Engineer: The target is a PPM-type phosphatase domain-containing protein from Streptomycetaceae, possibly one domain of it: MGIDLQLHDSRPHWPSRRSTRRPTLVRESHKHGEALAQLIAKLPSNTSGKLWMVDPYNDTVFNEQEAEAALREIPDLLDRCTDDSQAEAVRDLTAFLEDCATTPGSYLVFVGD

The starting nanobody, numbered sequentially along its chain: EVQLVESGGGLVQAGGSLRLFCAASGFPNNGRSIAWLRQAPGKRREWVADIVFLDITFYADSVKDRFTISRDNAKNTVSLQMNSLKPEDTAIYFCARPAISANSDDDDIDAQYDYWGQGTQVTVSS

Predicted starting complex, target first:
């Protein structure tokens, strides 16, 4: 069970009616999903935090501003890592957050189970 | 025009130090991620360190605590301070910018970057 990442260059159209990959998708990552889900599940409750709001069982969508806010939470997330797999997942997430925060009109989708 | 230019390479004895510089120009976004990678003779290119938005840094295990990546946004330069150098650090060092359109699941490390410098040679003799 995990959280996959997708970067879209415009507002995502939900794929429930499509059999193929959406044209807005420009970058994705599947290999860190379990480690990312472990980290998110252990975050303390924080109704003003962005990473805490990620739902491991549904899709969560960040715009540019939300991605930038989540970047500010990354140092704390790194401090919570307990192994190299989690640290690699945080590095991967950080790349997606930066891409979203610095690319006008983009959205980052956390794809849950 | 987007350009990355490395400098600061050379010959140094084991245990010595060297500082590399990456001059970036033509990028629309200040403070965006820059990475250092290296390629030793007969080996695949490998990732060394990143500096990301808000100066968040990441290091490969093989260089952790010996190398320090830093950025001067006023000069649009990223530097890599390399201390306690070992012969196995001998390589061509490249700075590169991560590609937005890359597939993170792709094992080809070169495909993860869309702009590359020309490389600077670092040789560590014993």
């Amino acid at each position: 069970m995990g959280i996959d990442l997708q970067l879209h260059d415009s507002r995502p159209h939900w794929p429930s009616r499509r059999s193929t990959r959406r044209p807005t998708l420009v970058r994705e990552s599947h290999k860190h999903g379990e480690a990312l889900a472990q980290l998110i599940a252990k975050l303390p409750s924080n109704t003003s935090g962005k990473l805490w709001m990620v739902d491991p069982y549904n899709d969560t969508v960040f715009n540019e501003q939300e991605a930038e806010a989540a970047l500010r939470e990354i140092p704390d997330l790194l401090d919570r890592c307990t192994d190299d797999s989690q640290a690699e997942a945080v590095r991967d997430l950080t790349a997606f957050l930066e891409d979203c925060a610095t690319t006008p009109g983009s959205y980052l989708v956390f794809v849950g189970d | 025009e987007v350009q990355l230019v490395e400098s600061g390479g050379g010959l140094v004895q084991a245990g010595g130090s060297l500082r590399l510089f990456c001059a970036a120009s033509g990028f629309p976004n200040n403070g965006r991620s820059i990475a250092w990678l290296r390629q030793a003779p007969g080996k695949r290119r490998e990732w060394v360190a990143d500096i990301v938005f808000l100066d968040i840094t990441f290091y490969a295990d093989s260089v952790k605590d010996r190398f320090t990546i830093s950025r001067d946004n006023a000069k649009n330069t990223v530097s890599l301070q390399m201390n306690s150098l070992k012969p196995e650090d001998t390589a061509i060092y490249f700075c590169a910018r991560p590609a937005i359109s890359a597939n993170s699941d792709d094992d080809d490390i070169d495909a993860q970057y869309d702009y590359w410098g020309q490389g600077t040679q670092v040789t560590v003799s014993s």

Analyst: All structures and binding outcomes here are computed predictions, not measurements.

Engineer: Which direction does affinity move with Ser33Val, in the binder's CDR1?

Analyst: Sharply downward, in the prediction. Ser33 makes a backbone hydrogen bond to target Glu98, whereas valine only rests against that residue. The binder's CDR3 also loses hydrogen bonds to target Arg27 and His30. A branched, nonpolar side chain probably sits poorly beside the carboxylate.

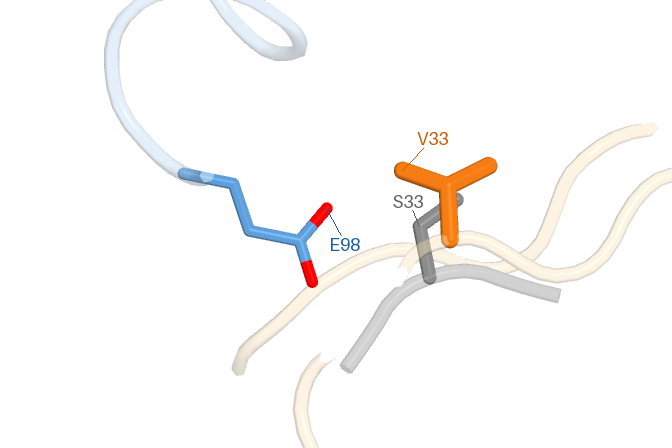
Ser33Val beside target Glu98, with the old side chain gray, the new one orange and the target blue. Each close-up shows one of several predicted models, with close polar atoms joined by dashes; only those that persist from model to model count as bonds in the text.

Engineer: Does Phe58Val, in CDR2, favour or disfavour binding?

Analyst: It disfavours predicted binding. Phe58 lies against target Leu78, Val90, Arg91 and Thr94, while valine reaches only Pro75. Other contacts shift, and binder Asp50 loses its salt bridge to target Arg91. Valine seems too small to cover this helical patch.

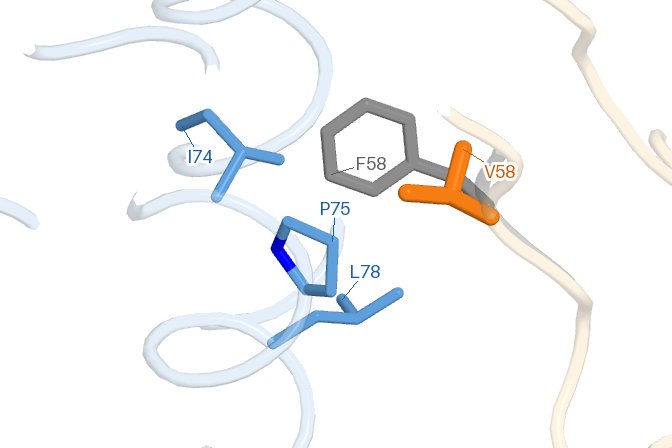
Phe58Val with target Ile74, Pro75 and Leu78, the old binder laid onto the new pose.

Engineer: So if I introduce Asp50Ile in CDR2, does binding go down?

Analyst: No, it is predicted to hold steady, and the starting design remains the current lead. Isoleucine gives up the salt bridge to target Arg91 and finds no lasting contact, while binder Phe53 and Ile56 pick up target Thr102 and Leu71, respectively. The bridge appears dispensable.

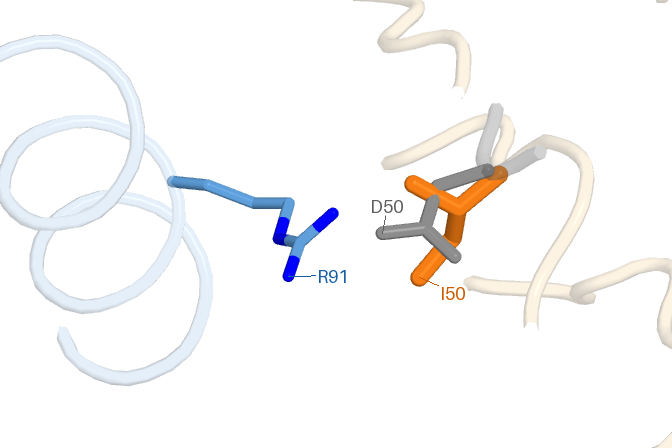
Asp50Ile with target Arg91.

Engineer: Where does the CDR2 mutant Ile56Phe land relative to the current lead?

Analyst: Far below it, as modelled. Ile56 fits against target Ile74 and Pro75, but with phenylalanine the binder cannot be placed reliably. The ring may be too bulky, though there are no trustworthy new contacts to confirm that.

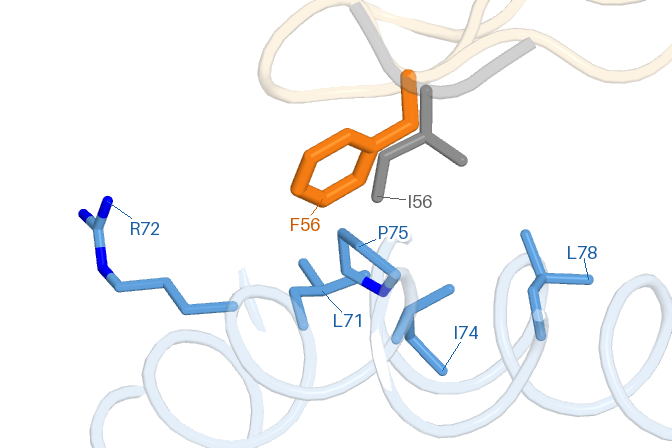
Ile56Phe with target Leu71, Arg72, Ile74, Pro75 and Leu78.

Engineer: Which way does affinity move with Val52Asn, also in CDR2?

Analyst: Predicted affinity falls steeply. Val52 sits against target Thr94 and Glu98, and the mutant has no dependable binding arrangement. Asparagine may bring a polar amide into a space too tight to satisfy its hydrogen bonds.

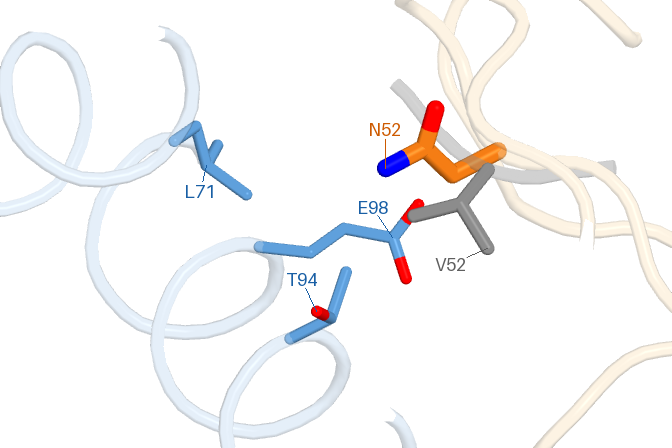
Val52Asn with target Leu71, Thr94 and Glu98.

Engineer: Comment on whether Tyr113Glu, in CDR3, favours binding.

Analyst: It strongly disfavours computed binding. Tyr113 only grazes target Arg91, and glutamate makes no persistent contact. Binder Asp105 loses a hydrogen bond to target His30, while CDR2 gains some packing. These changes hardly explain so large a drop, but the tyrosine might support the shape of CDR3.

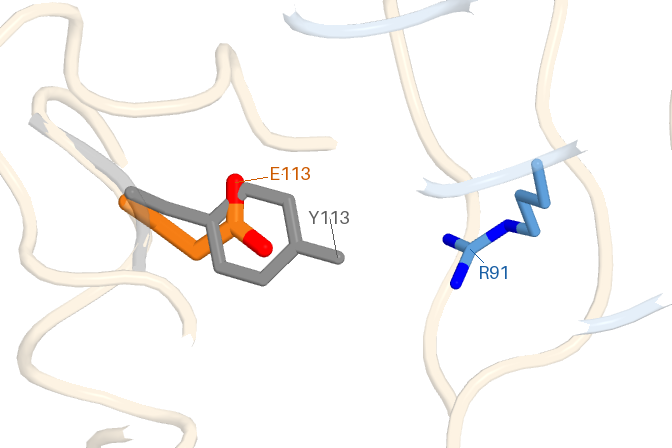
Tyr113Glu with target Arg91.

Engineer: If I introduce Val52Ala, does binding go down?

Analyst: No, predicted binding goes up, and this mutant becomes the current lead. Alanine just brushes target Thr94 and Glu98, where valine presses on them. Taken with the asparagine result, this suggests that a small side chain lets CDR2 settle more comfortably against the helix.

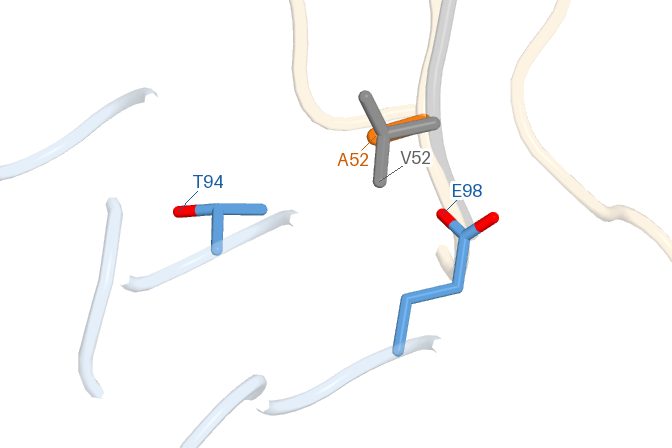
Val52Ala with target Thr94 and Glu98.

Engineer: Where does adding Asp55Asn, in CDR2, land us?

Analyst: On par with the current lead in the prediction, so Asp55 stays. Neither side chain keeps in contact with the target, which may be why removing the charge matters little.

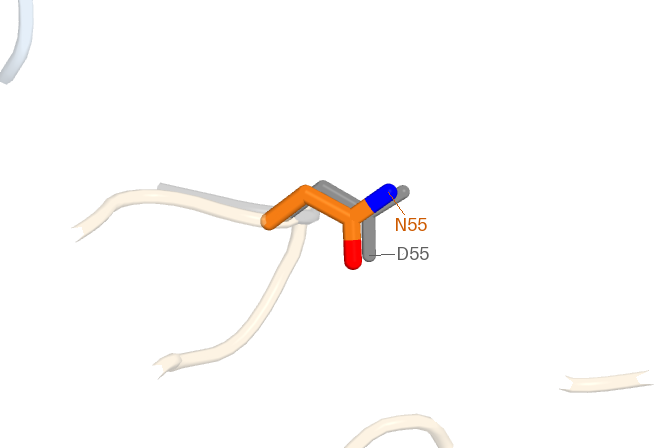
Asp55Asn, with no target residue near enough to draw.

Engineer: Which direction does affinity take with Asp50Arg?

Analyst: It is predicted to fall a long way. Asp50 pairs with target Arg91, and with the charge reversed no reliable complex emerges. A long, positive side chain could both crowd the site and repel that arginine.

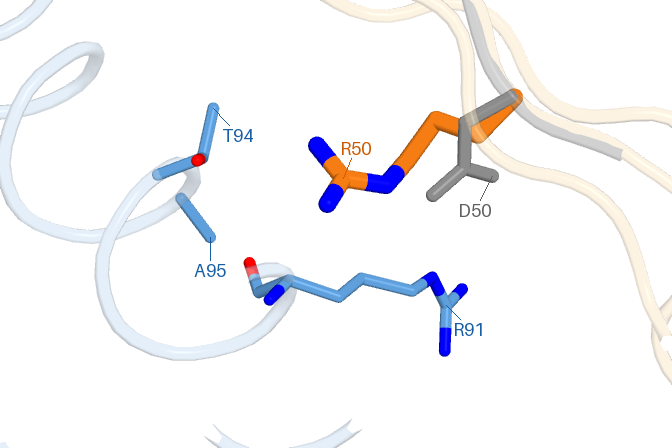
Asp50Arg laid onto the earlier pose, with target Arg91, Thr94 and Ala95.

Engineer: Does Asp50Tyr favour or disfavour binding?

Analyst: It heavily disfavours modelled binding. The bridge to target Arg91 gives way to glancing contacts with Ala95 and Glu98. Among other losses, binder Arg32 no longer pairs with target Glu98. Since isoleucine is tolerated here in the starting design, bulk is a likelier cause than the missing charge.

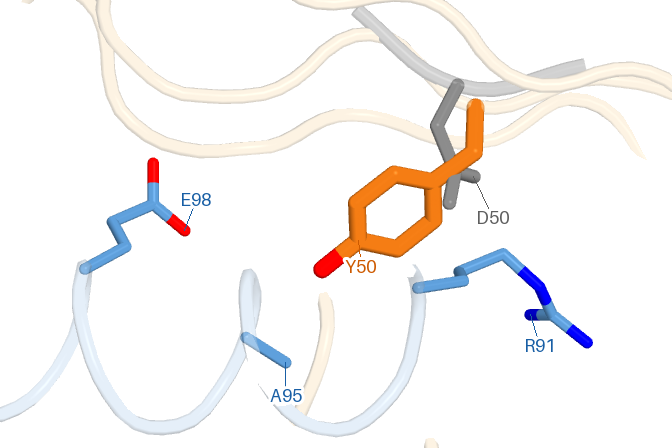
Asp50Tyr with target Arg91, Ala95 and Glu98.

Engineer: So if I introduce Thr57Ile in CDR2, does binding drop?

Analyst: No, it is expected to rise, and Ile57 joins Ala52 in the current lead. Both threonine and isoleucine only skim target Leu78. Neighbouring binder Ile56 trades target Pro75 for Thr94, and binder Ser104 loses its hydrogen bond to target Arg27. The contacts offer no clear explanation, so the benefit may be indirect.

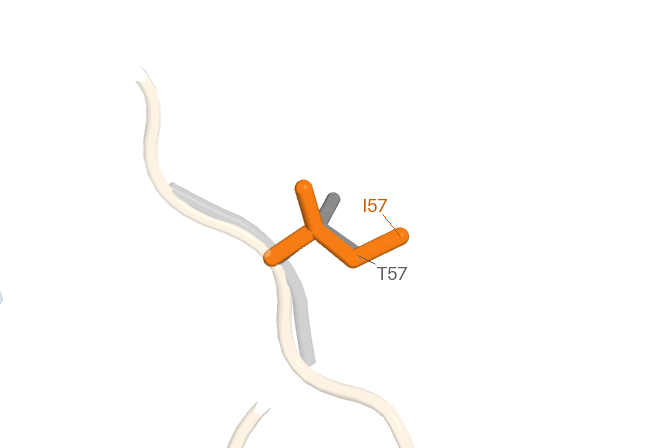
Thr57Ile, with no target residue close enough to show.

Engineer: Where does Ser104Asn, in CDR3, land against the current lead?

Analyst: Below it, by prediction. In the current lead, Ser104 lies against target Ser29, makes backbone hydrogen bonds with Glu28 and Lys31, and bonds to Asp92. Asparagine bonds to target Arg27 and Asp92 and meets Phe96, but gives up the backbone links, while binder Asp105 loses a bond to target His30. The longer side chain may displace the loop from the target's strand.

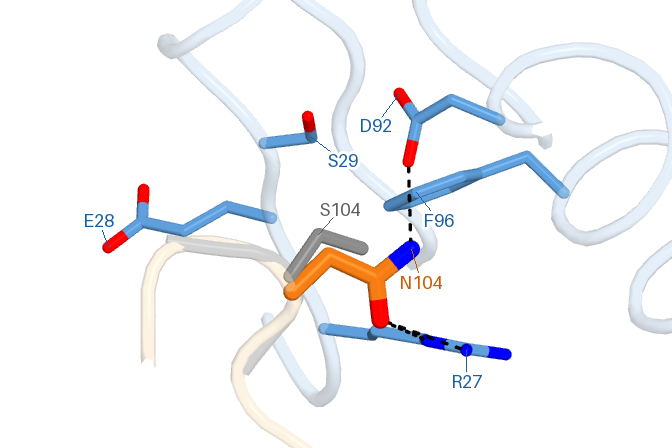
Ser104Asn with target Arg27, Glu28, Ser29, Asp92 and Phe96.

Engineer: Which way does affinity move with Phe58Glu?

Analyst: Far downward, as computed. The ring that covers target Leu78, Val90, Arg91 and Thr94 is gone, and the binder's placement becomes uncertain. Burying a carboxylate on this largely nonpolar patch is probably costly, even with an arginine nearby.

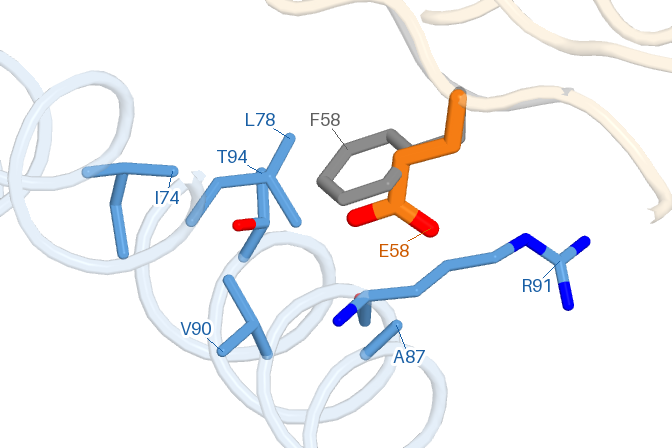
Phe58Glu laid onto the earlier pose, with target residues including Leu78, Val90, Arg91 and Thr94.

Engineer: Comment on whether Ser104Thr favours or disfavours binding.

Analyst: It disfavours binding in the prediction. Of serine's contacts, threonine retains only the hydrogen bond to target Asp92. Binder Asp105 loses contacts with target Ser29 and His30, and binder Arg32 its bridge to target Asp99. Even an added methyl group seems to disturb the fit.

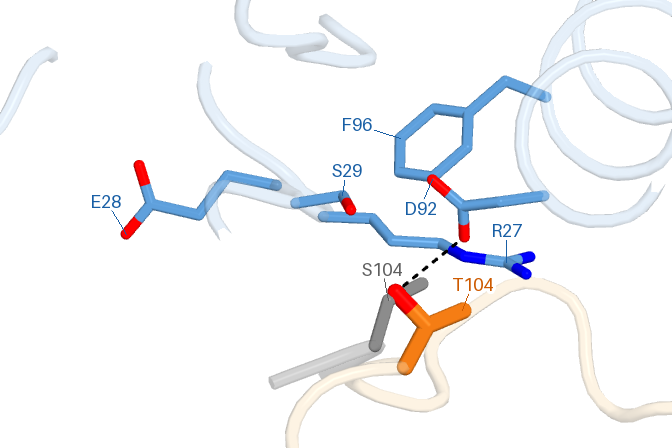
Ser104Thr with target Arg27, Glu28, Ser29, Asp92 and Phe96.

Engineer: And if I introduce Ser104Tyr, does binding go down?

Analyst: Yes, predicted binding drops. Serine's hydrogen bonds are replaced by a faint touch on target Glu28, and binder Asp105 loses bonds to target His30 and Lys31. Asparagine, threonine and tyrosine can all hydrogen bond, so serine's advantage is probably its size.

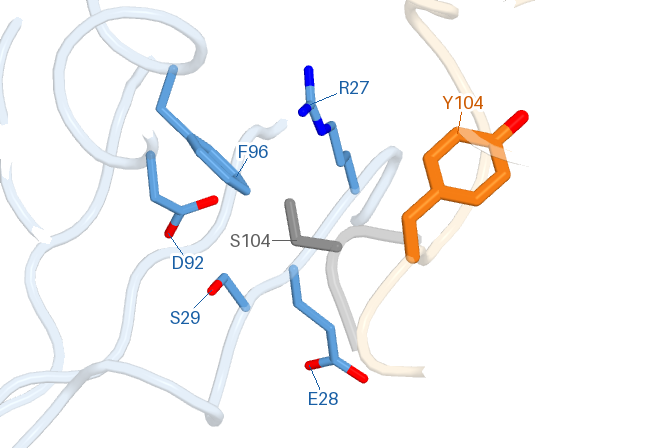
Ser104Tyr with target Arg27, Glu28, Ser29, Asp92 and Phe96.

Engineer: Where does Phe58Trp land relative to the current lead?

Analyst: Far below it in predicted binding. Phenylalanine fits against target Leu78, Val90, Arg91 and Thr94, but tryptophan yields no credible docked structure. Being aromatic is apparently not enough, and the larger ring system may overfill the site.

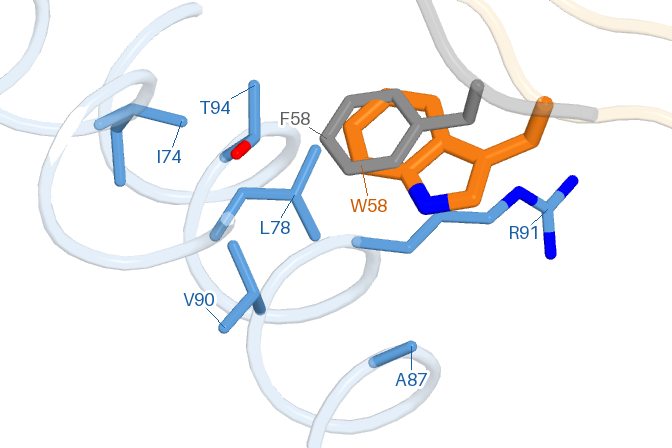
Phe58Trp with target Ile74, Leu78, Ala87, Val90, Arg91 and Thr94.

Engineer: Which direction does affinity move with Asp105His, in CDR3?

Analyst: Downward, as modelled. Asp105 nestles against target Ser29 and His30, bonding to the His30 side chain and the backbone of His30 and Lys31. Histidine instead lightly meets target Arg27, Asp92 and Phe96. Binder Ser104 loses bonds to target Glu28 and Asp92, and binder Tyr113 loses one that it makes to target Arg91 in the current lead. The compact carboxylate, a good acceptor for backbone amides, likely anchors this loop.

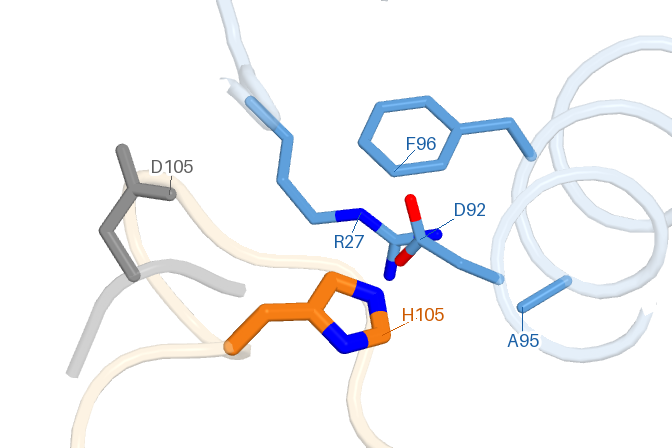
Asp105His with target Arg27, Asp92, Ala95 and Phe96, the old binder laid onto the new pose.

Engineer: Does Phe53Leu, in CDR2, favour or disfavour binding?

Analyst: It favours predicted binding and is carried into the current lead. Leucine keeps the packing against target Leu71 and Glu98 and the backbone hydrogen bond to Glu98, while shedding contacts with Glu68 and Thr102. A smaller hydrophobic group may fit more easily, though the contacts alone do not explain the gain.

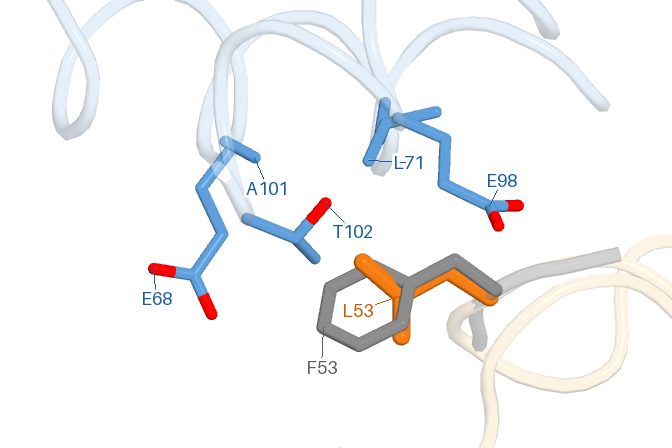
Phe53Leu with target Glu68, Leu71, Glu98, Ala101 and Thr102.

Engineer: So if I introduce Ala99Arg in CDR3, does binding go down?

Analyst: Yes, it is predicted to drop. Both side chains make only marginal contact with target Arg27. Repulsion between the arginines is plausible, but no change in contacts accounts for the result.

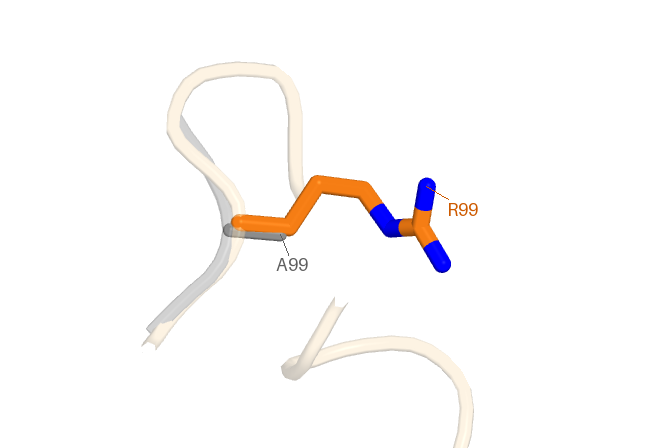
Ala99Arg, with no target residue near enough to draw.

Engineer: Which design comes out best overall?

Analyst: The one carrying Val52Ala, Phe53Leu and Thr57Ile. It is predicted to bind far better than the start, with a confidently modelled interface.

Its sequence is: EVQLVESGGGLVQAGGSLRLFCAASGFPNNGRSIAWLRQAPGKRREWVADIALLDIIFYADSVKDRFTISRDNAKNTVSLQMNSLKPEDTAIYFCARPAISANSDDDDIDAQYDYWGQGTQVTVSS

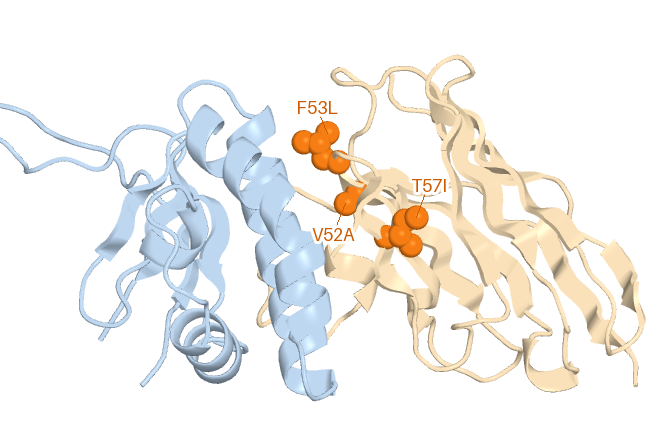
The whole complex, with the target pale blue, the binder pale orange and the Val52Ala, Phe53Leu and Thr57Ile side chains as orange spheres.

Engineer: What does this target want from a binder?

Analyst: The predictions favour closely sized hydrophobic side chains in CDR2 against the target's helices. Binder Phe58 covers target Leu78, Val90, Arg91 and Thr94, and smaller, larger and charged replacements all fare worse. The binder does better with alanine at 52, leucine at 53 and isoleucine at 56. Isoleucine also helps at 57, despite little direct contact.

Polar contacts flank that packing. Binder Arg32 pairs with target Glu98 and Asp99, and binder Ser33, preferred over valine, bonds to target Glu98. In CDR3, the predictions favour a small serine at 104, facing target Ser29 and Asp92, and aspartate at 105, holding target His30 and Lys31. They also favour keeping binder Tyr113 over glutamate and binder Ala99 over arginine.

The main things to avoid on the binder are much larger side chains at 50 and 56, extra bulk at 58 and 104, and an amide at 52. The salt bridge from binder Asp50 appears expendable, so in these predictions fitting the available space seems to matter more than keeping every contact.